The target is queuine tRNA-ribosyltransferase from a Synergistaceae bacterium.

Target sequence: MFDCVLPTRNGRNGTLLTARGPINIKSKIYERDFSPLDPECDCYACRTFSRAYIRHLYRTGEILASRLCSWHNLRFLVALAEKMRQAILDGTFPAFREDFTASYASGSGE

Starting nanobody, numbered sequentially like the target: QVQLQESGGGSVQAGGSLRLSCVASGSISGDNPMDWYRQAPGKQRELVAGITRRGSTLYGDFVKGRFTISRDNAKNTVYLQMDSLKPEDTAVYYCAALREDSYYGIEHYWGHGTQVTVSS

Predicted complex (target, then binder):
């Protein structure tokens, strides 16, 4: 994982990390997207707020939006690190890396 | 602490109008992000409308221009004007305020809800 991005910097910029790649939550394509931030995540922000709602907060400069996105990004990276550790212990890390990299690259640009 | 009190609910015929009000008091100002949610029996709570500190608004897809959120900061009150009501709008409507809590981060504070019933 050679291009990890700091969760707090990405939260300020509106970059939301997902297993299917980063998304810019401030993008107009999420203006009416009421699905969870990351449907595969159970952090507080993902359980509580939709993409459209967080975008709405960002567009008006609400500092709360950046805190919510940073919270998710940190949880994503912690969960990823744990999955990597387990794959190393299980001897399955090369397969894990290939699968993750393929999925992460396929979602870029959302 | 923070108290939210909804009013203005009731029964109307389809096509009618209602105006909901939510007065905020306690340790919250009228300029926090404030929202209206609704929950029908057997359904999950869903966002109806939100208004930010700076007055920008967001509406759920099902609103389709029928509802208008507004606020009066001098009265610490947020309103939801509901026009062209449909039976599908029948639900309990909740006011919510989004506030930063230094210990728990960011919290919704909820009112008790007000019933809106739209008959065909």

The structures here are computed, and every verdict on binding is a prediction drawn from their interfaces rather than a measurement.

## Step 1

Do the nanobody mutations P33V and R99S sacrifice binding strength?

Prediction: No, strength improves, and this becomes the running best. In CDR1, V33 rests against target L57, as proline did. In CDR3, R99 had no stable contact, and serine only grazes target L64. Elsewhere, binder H108 gains a hydrogen bond to target Y44, and the backbone of binder Y59 gains one to target R32. The benefit may therefore be indirect.

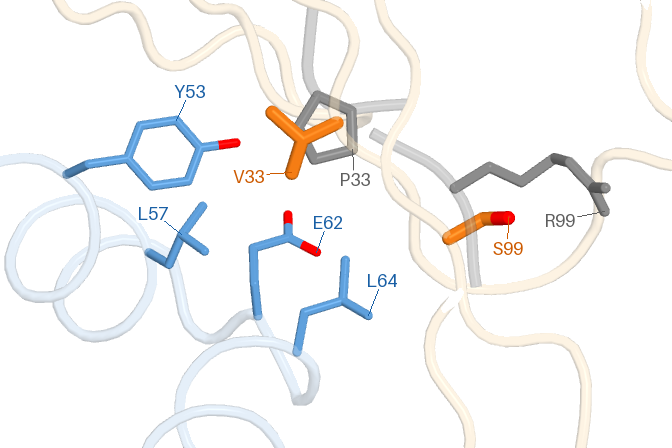
P33V and R99S near target Y53, L57, E62 and L64, with old side chains gray, new ones orange and target residues blue. In every panel, a dashed line is a polar contact in that particular model; some don't hold up in repeat predictions, and the text doesn't count them.

## Step 2

Are R54E and H108N likely to be harmful to binding?

Prediction: Yes, likely very harmful, with no reliable pose. In CDR2, R54 hydrogen-bonded to the backbone of target T60, while H108 bonded to target Y44 and lay against F49. Glutamate may be repelled by target E62, and asparagine has no ring to offer the aromatic pair.

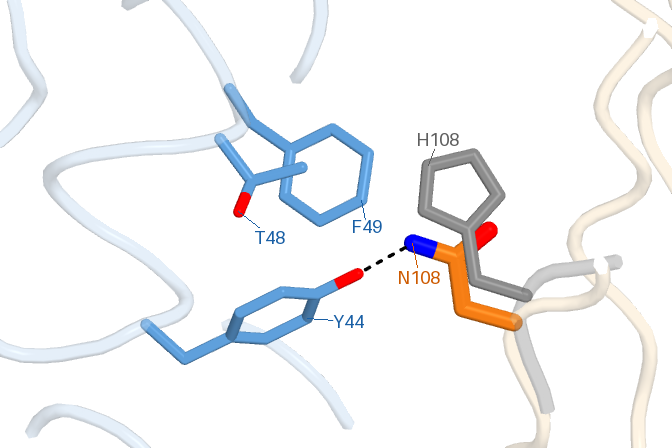
H108N beside target Y44, T48 and F49.

## Step 3

What do E100L, D101E and S102G do to the strength of the complex?

Prediction: They strengthen it greatly and join the running best. Position 100 trades a salt bridge with target R67 for leucine packing against L64 and R67. Positions 101 and 102 make no lasting contact before or after, but the backbone of binder Y103 now hydrogen-bonds to target R67. Nonpolar burial and a more flexible CDR3 could both contribute.

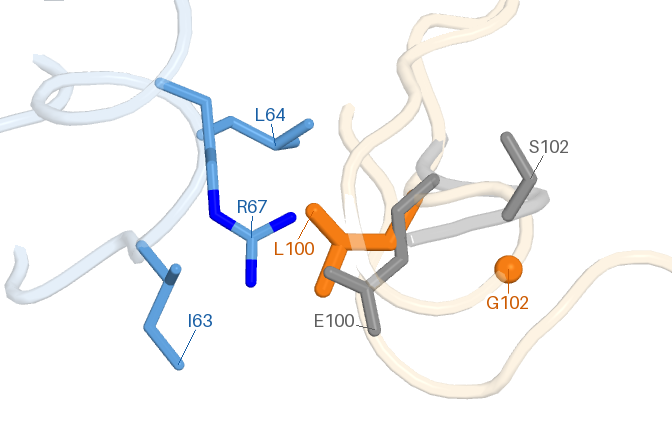
E100L and S102G with target I63, L64 and R67.

## Step 4

Do D35V and Y104Q sacrifice binding strength?

Prediction: Yes, much is sacrificed, and the model cannot place the nanobody with confidence. D35 in CDR1 touched target Y53 and hydrogen-bonded to it, a bond valine's side chain cannot make. Y104 only brushed target R67, so D35V is the likelier cause.

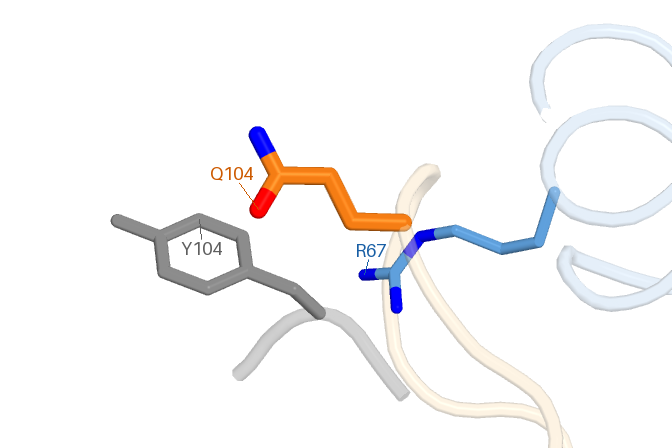
Y104Q near target R67, overlaid on the earlier design's pose.

## Step 5

Are R54N and Y59M likely to be harmful to binding?

Prediction: Yes, likely harmful. Position 54 skims target T60 either way, and methionine keeps the backbone bond from position 59 to target R32. Binder H108 loses its packing against target Y44, but the contacts do not clearly explain the decline.

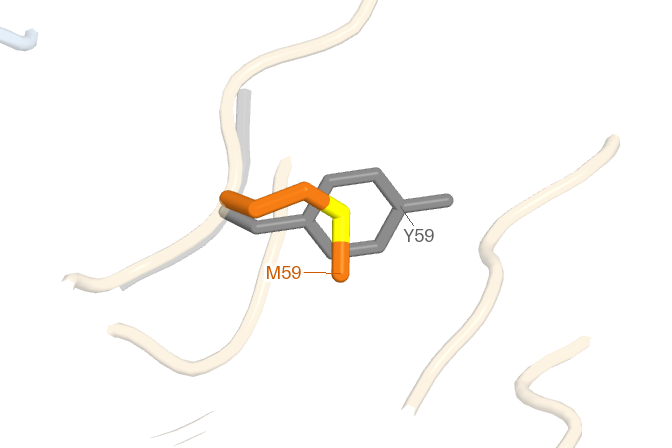
Y59M, with no target residue close enough to draw.

## Step 6

What do D35L and T52N do to the strength of the complex?

Prediction: They weaken it severely, leaving no dependable pose. Leucine is close to aspartate in shape but cannot keep its hydrogen bond to target Y53. The replacement of T52 in CDR2, which lay against target E62, may add to the damage.

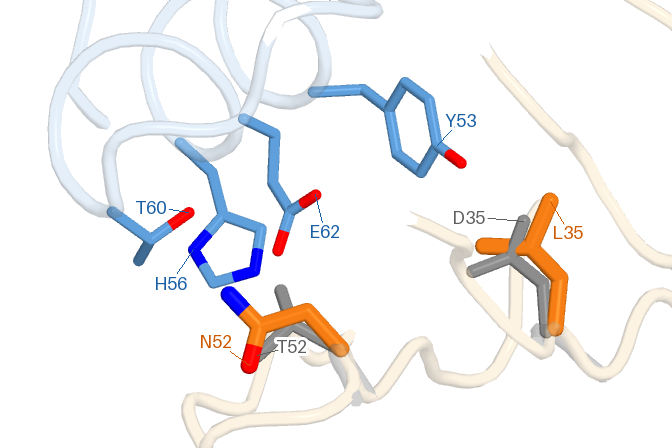
T52N and D35L near target Y53, H56, T60 and E62, overlaid on the earlier design's pose.

## Step 7

Do D35M and I106V sacrifice binding strength?

Prediction: Yes, the loss is large, and the binding mode becomes uncertain. Methionine is a poor substitute for aspartate as a hydrogen-bond partner of target Y53. I106 in CDR3 nestled against target L64, R67 and L68, and the shorter valine would probably fill that space less well.

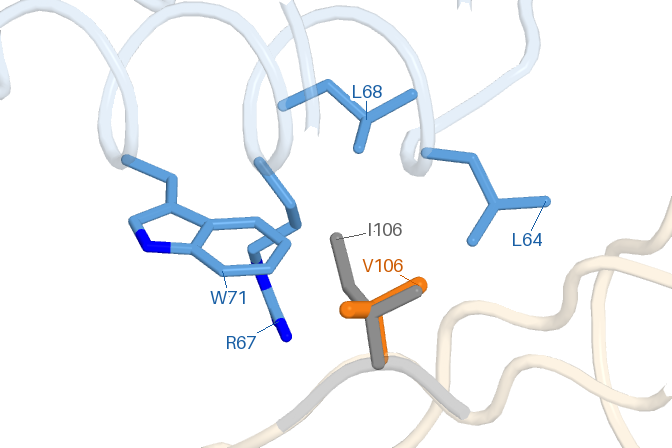
I106V near target L64, R67, L68 and W71, overlaid on the earlier design's pose.

## Step 8

Are D35L and Y59K likely to be harmful to binding?

Prediction: Yes, likely very harmful, again without a trustworthy pose. Y59 used its backbone to bond with target R32, and lysine could bring a repelling charge near that arginine. Still, every nonpolar replacement of D35 so far accompanies a collapse. This points to the bond with target Y53, although D35 is never mutated alone.

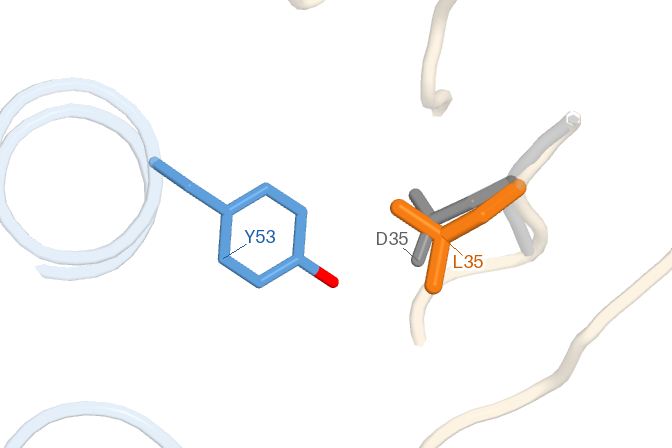
D35L beside target Y53, overlaid on the earlier design's pose.

## Step 9

What do V33S and G105A do to the strength of the complex?

Prediction: Nothing notable, so the running best stands. Serine exchanges valine's packing on target L57 and E62 for a hydrogen bond to H56, and alanine loses glycine's faint contact with target R67. Binder T52 gains contacts with target H56, L57 and T60, while binder L100 and I106 slip off R67. Gains and losses seem to cancel.

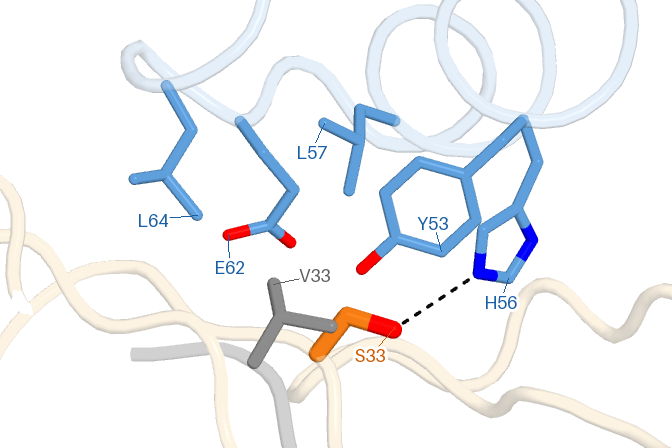
V33S among target Y53, H56, L57, E62 and L64.

## Step 10

Do I106F and E107R sacrifice binding strength?

Prediction: No, strength improves, and both enter the running best. Isoleucine touched target L64, R67 and L68, whereas phenylalanine keeps L68 and reaches Y44 and W71, plausibly a good aromatic match. The backbones of binder G102 and G105 also gain hydrogen bonds to target R67. Position 107 has no consistent contact either way, though its charge reversal could matter.

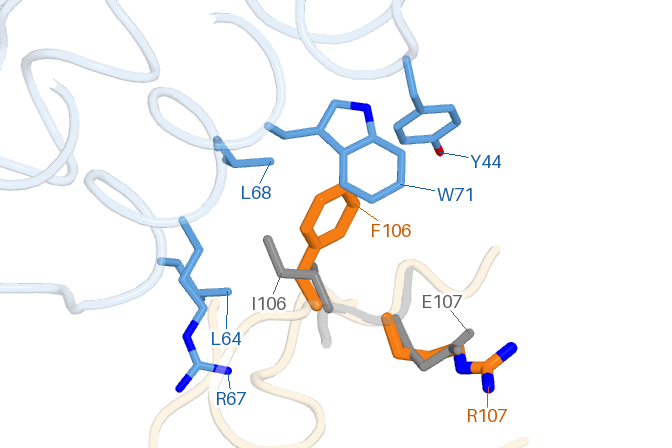
I106F and E107R with target Y44, L64, R67, L68 and W71.

## Step 11

Are D31N and Y103F likely to be harmful to binding?

Prediction: No, likely neutral, and neither is kept. D31 in CDR1 sat near the like charge of target E62, while the uncharged asparagine just grazes target L64. Removing that repulsion brings no evident reward. F103 retains the bond to target R67, which uses the backbone and needs no tyrosine hydroxyl.

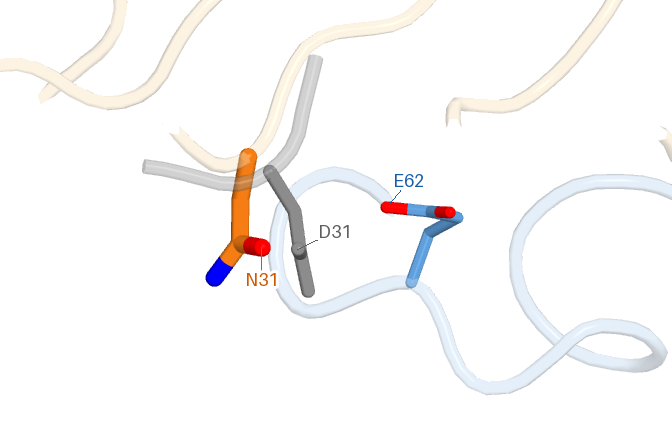
D31N near target E62.

## Step 12

What do V33P and F106I do to the strength of the complex?

Prediction: They weaken it. Both restore starting residues. Proline touches target L57 and L64 where valine touched L57 and E62. Isoleucine contacts target L64, R67, L68 and W71 but misses Y44, and binder H108 stops packing on Y44 too. Poorer coverage of that tyrosine may be the cost, though proline could share the blame.

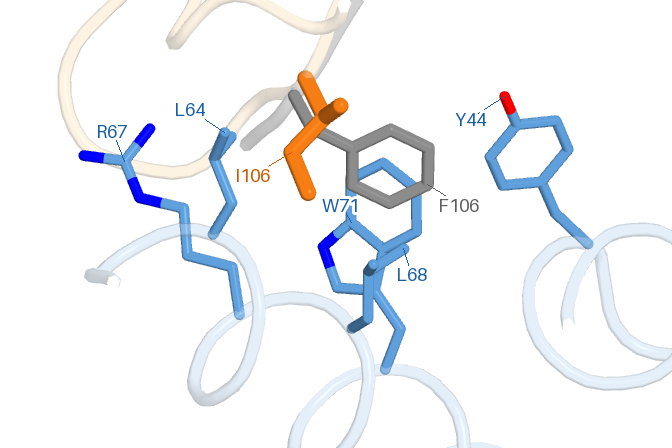
F106I among target Y44, L64, R67, L68 and W71.

## Step 13

Do M34F and Y103F sacrifice binding strength?

Prediction: No, strength is preserved, and the running best stays. Binder position 34 has no regular target contact with either side chain, and F103 again holds the backbone bond to target R67. Binder V33 shifts from target L57 to L64, apparently an even trade between leucines.

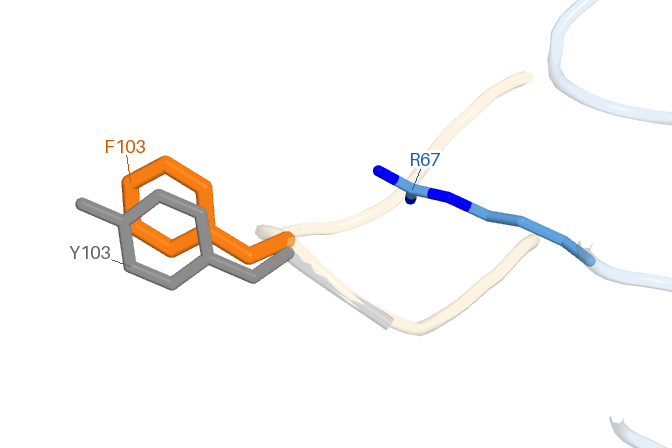
Y103F beside target R67.

## Step 14

Are S99T and H108P likely to be harmful to binding?

Prediction: Yes, likely very harmful. Threonine, like serine, scarcely reaches target L64. Proline still touches target Y44 but loses histidine's hydrogen bond to it and the contact with F49, making H108P the stronger suspect. Farther away, binder L58 leaves target F34 and binder Y59 loses its bond to target R32, suggesting that the whole nanobody shifts.

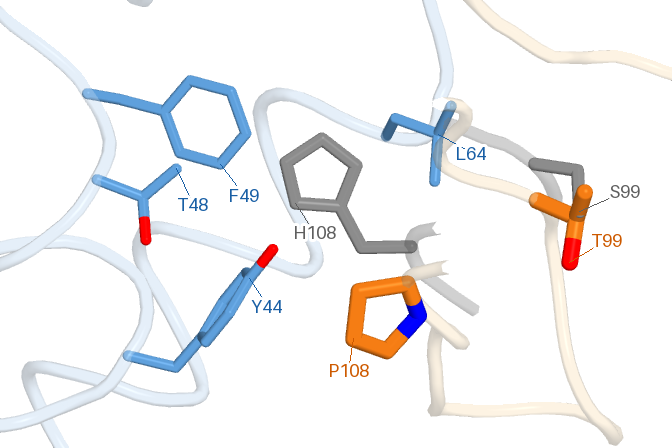
H108P and S99T with target Y44, T48, F49 and L64.

## Step 15

What do S56F, L100F and Y103I do to the strength of the complex?

Prediction: They weaken it drastically, and no convincing pose emerges. S56 in CDR2 sat against target T60, and L100 against target I63, L64 and R67, so phenylalanine may crowd either site. The branched isoleucine might also disturb the backbone bond from position 103 to target R67. These effects cannot be separated.

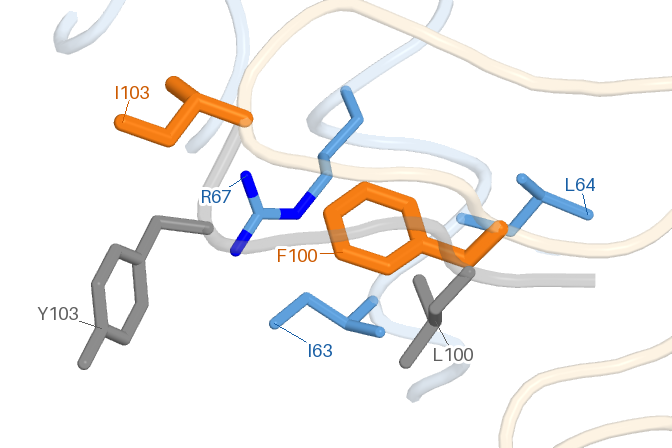
L100F and Y103I near target I63, L64 and R67.

## Step 16

Do N32S and Y103F sacrifice binding strength?

Prediction: No, strength is preserved, with no gain to carry forward. Serine drops the marginal contact of binder N32 with target L64, which neighboring V33 now touches. F103 keeps its backbone bond to target R67. Having appeared with different partners in neutral variants, Y103F looks well tolerated.

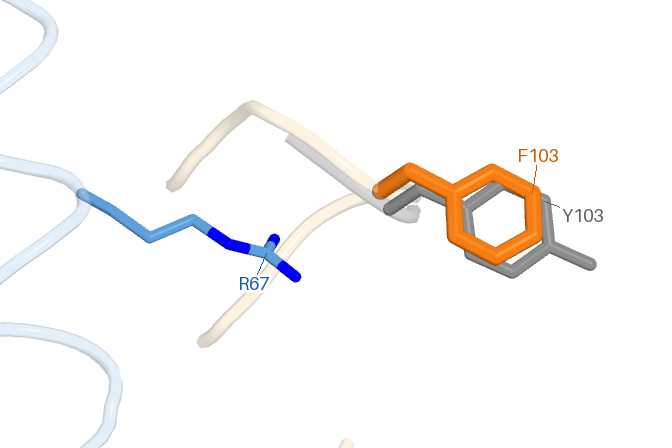
Y103F next to target R67.

## Step 17

Are S56G and G102V likely to be harmful to binding?

Prediction: Yes, likely harmful. Serine's packing on target T60 dwindles to glycine's light touch on H56 and T60. V102 loses the backbone hydrogen bond to target R67, perhaps because valine cannot bend the loop as glycine does. Either loss could account for the result.

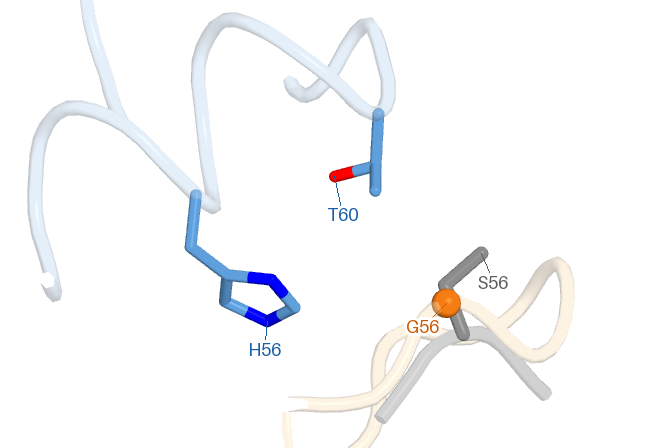
S56G near target H56 and T60.

## Step 18

What do L98Y and S99R do to the strength of the complex?

Prediction: They weaken it greatly. L98 in CDR3 fitted among target F49, Y53 and L64. Tyrosine loses Y53, and binder H108 loses target F49, hinting that the ring is too bulky here. Arginine gives up serine's slight touch on target L64 and undoes part of step 1, so it may also contribute. A new salt bridge from binder R53 to target E62 does not compensate.

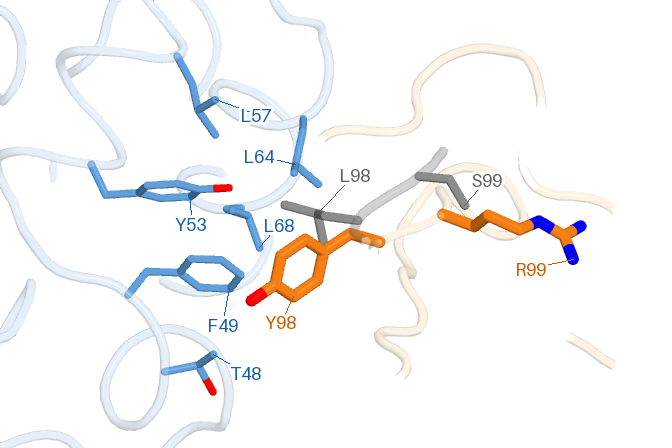
L98Y and S99R with target T48, F49, Y53, L57, L64 and L68.

## The overall best design

The best design comes from step 10 and carries P33V, R99S, E100L, D101E, S102G, I106F and E107R. It is predicted to bind far better than the start, with a confidently modelled interface.

Final sequence: QVQLQESGGGSVQAGGSLRLSCVASGSISGDNVMDWYRQAPGKQRELVAGITRRGSTLYGDFVKGRFTISRDNAKNTVYLQMDSLKPEDTAVYYCAALSLEGYYGFRHYWGHGTQVTVSS

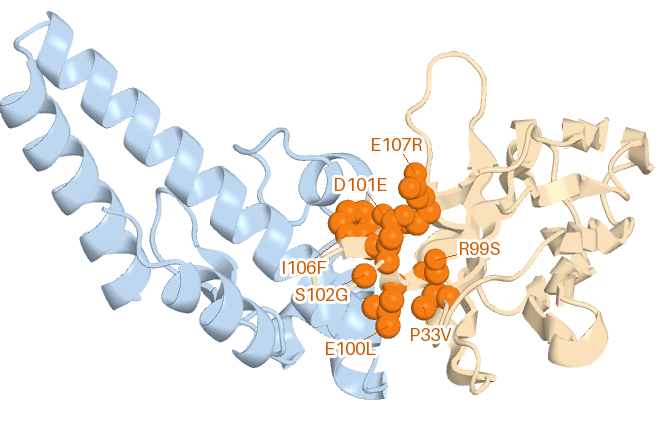
The final complex, with the target pale blue, the binder pale orange and side chains that differ from the start as orange spheres.

## What this target wants

The predictions favor nonpolar CDR3 side chains sized to the target's helical surface: leucine at 98 for target F49, Y53 and L64, leucine at 100 for I63, L64 and R67, and phenylalanine at 106 for Y44, L68 and W71. Target R67 takes backbone hydrogen bonds from binder G102, Y103 and G105, and position 103 accepts tyrosine or phenylalanine.

They also favor keeping binder D35 to hydrogen-bond with target Y53, and binder H108 to engage target Y44 and F49. Around these, binder V33 covers target L57, binder R54 pairs with E62, and binder S56 meets T60. Binder L58 lies on target F34, Y53 and H56, and framework D61 forms a salt bridge with target R32.

Since the mutations come in groups, individual blame remains an inference. The predictions argue against nonpolar residues at 35, asparagine or proline at 108, glutamate or asparagine at 54, valine at 102, and aromatic rings at 56, 98 or 100.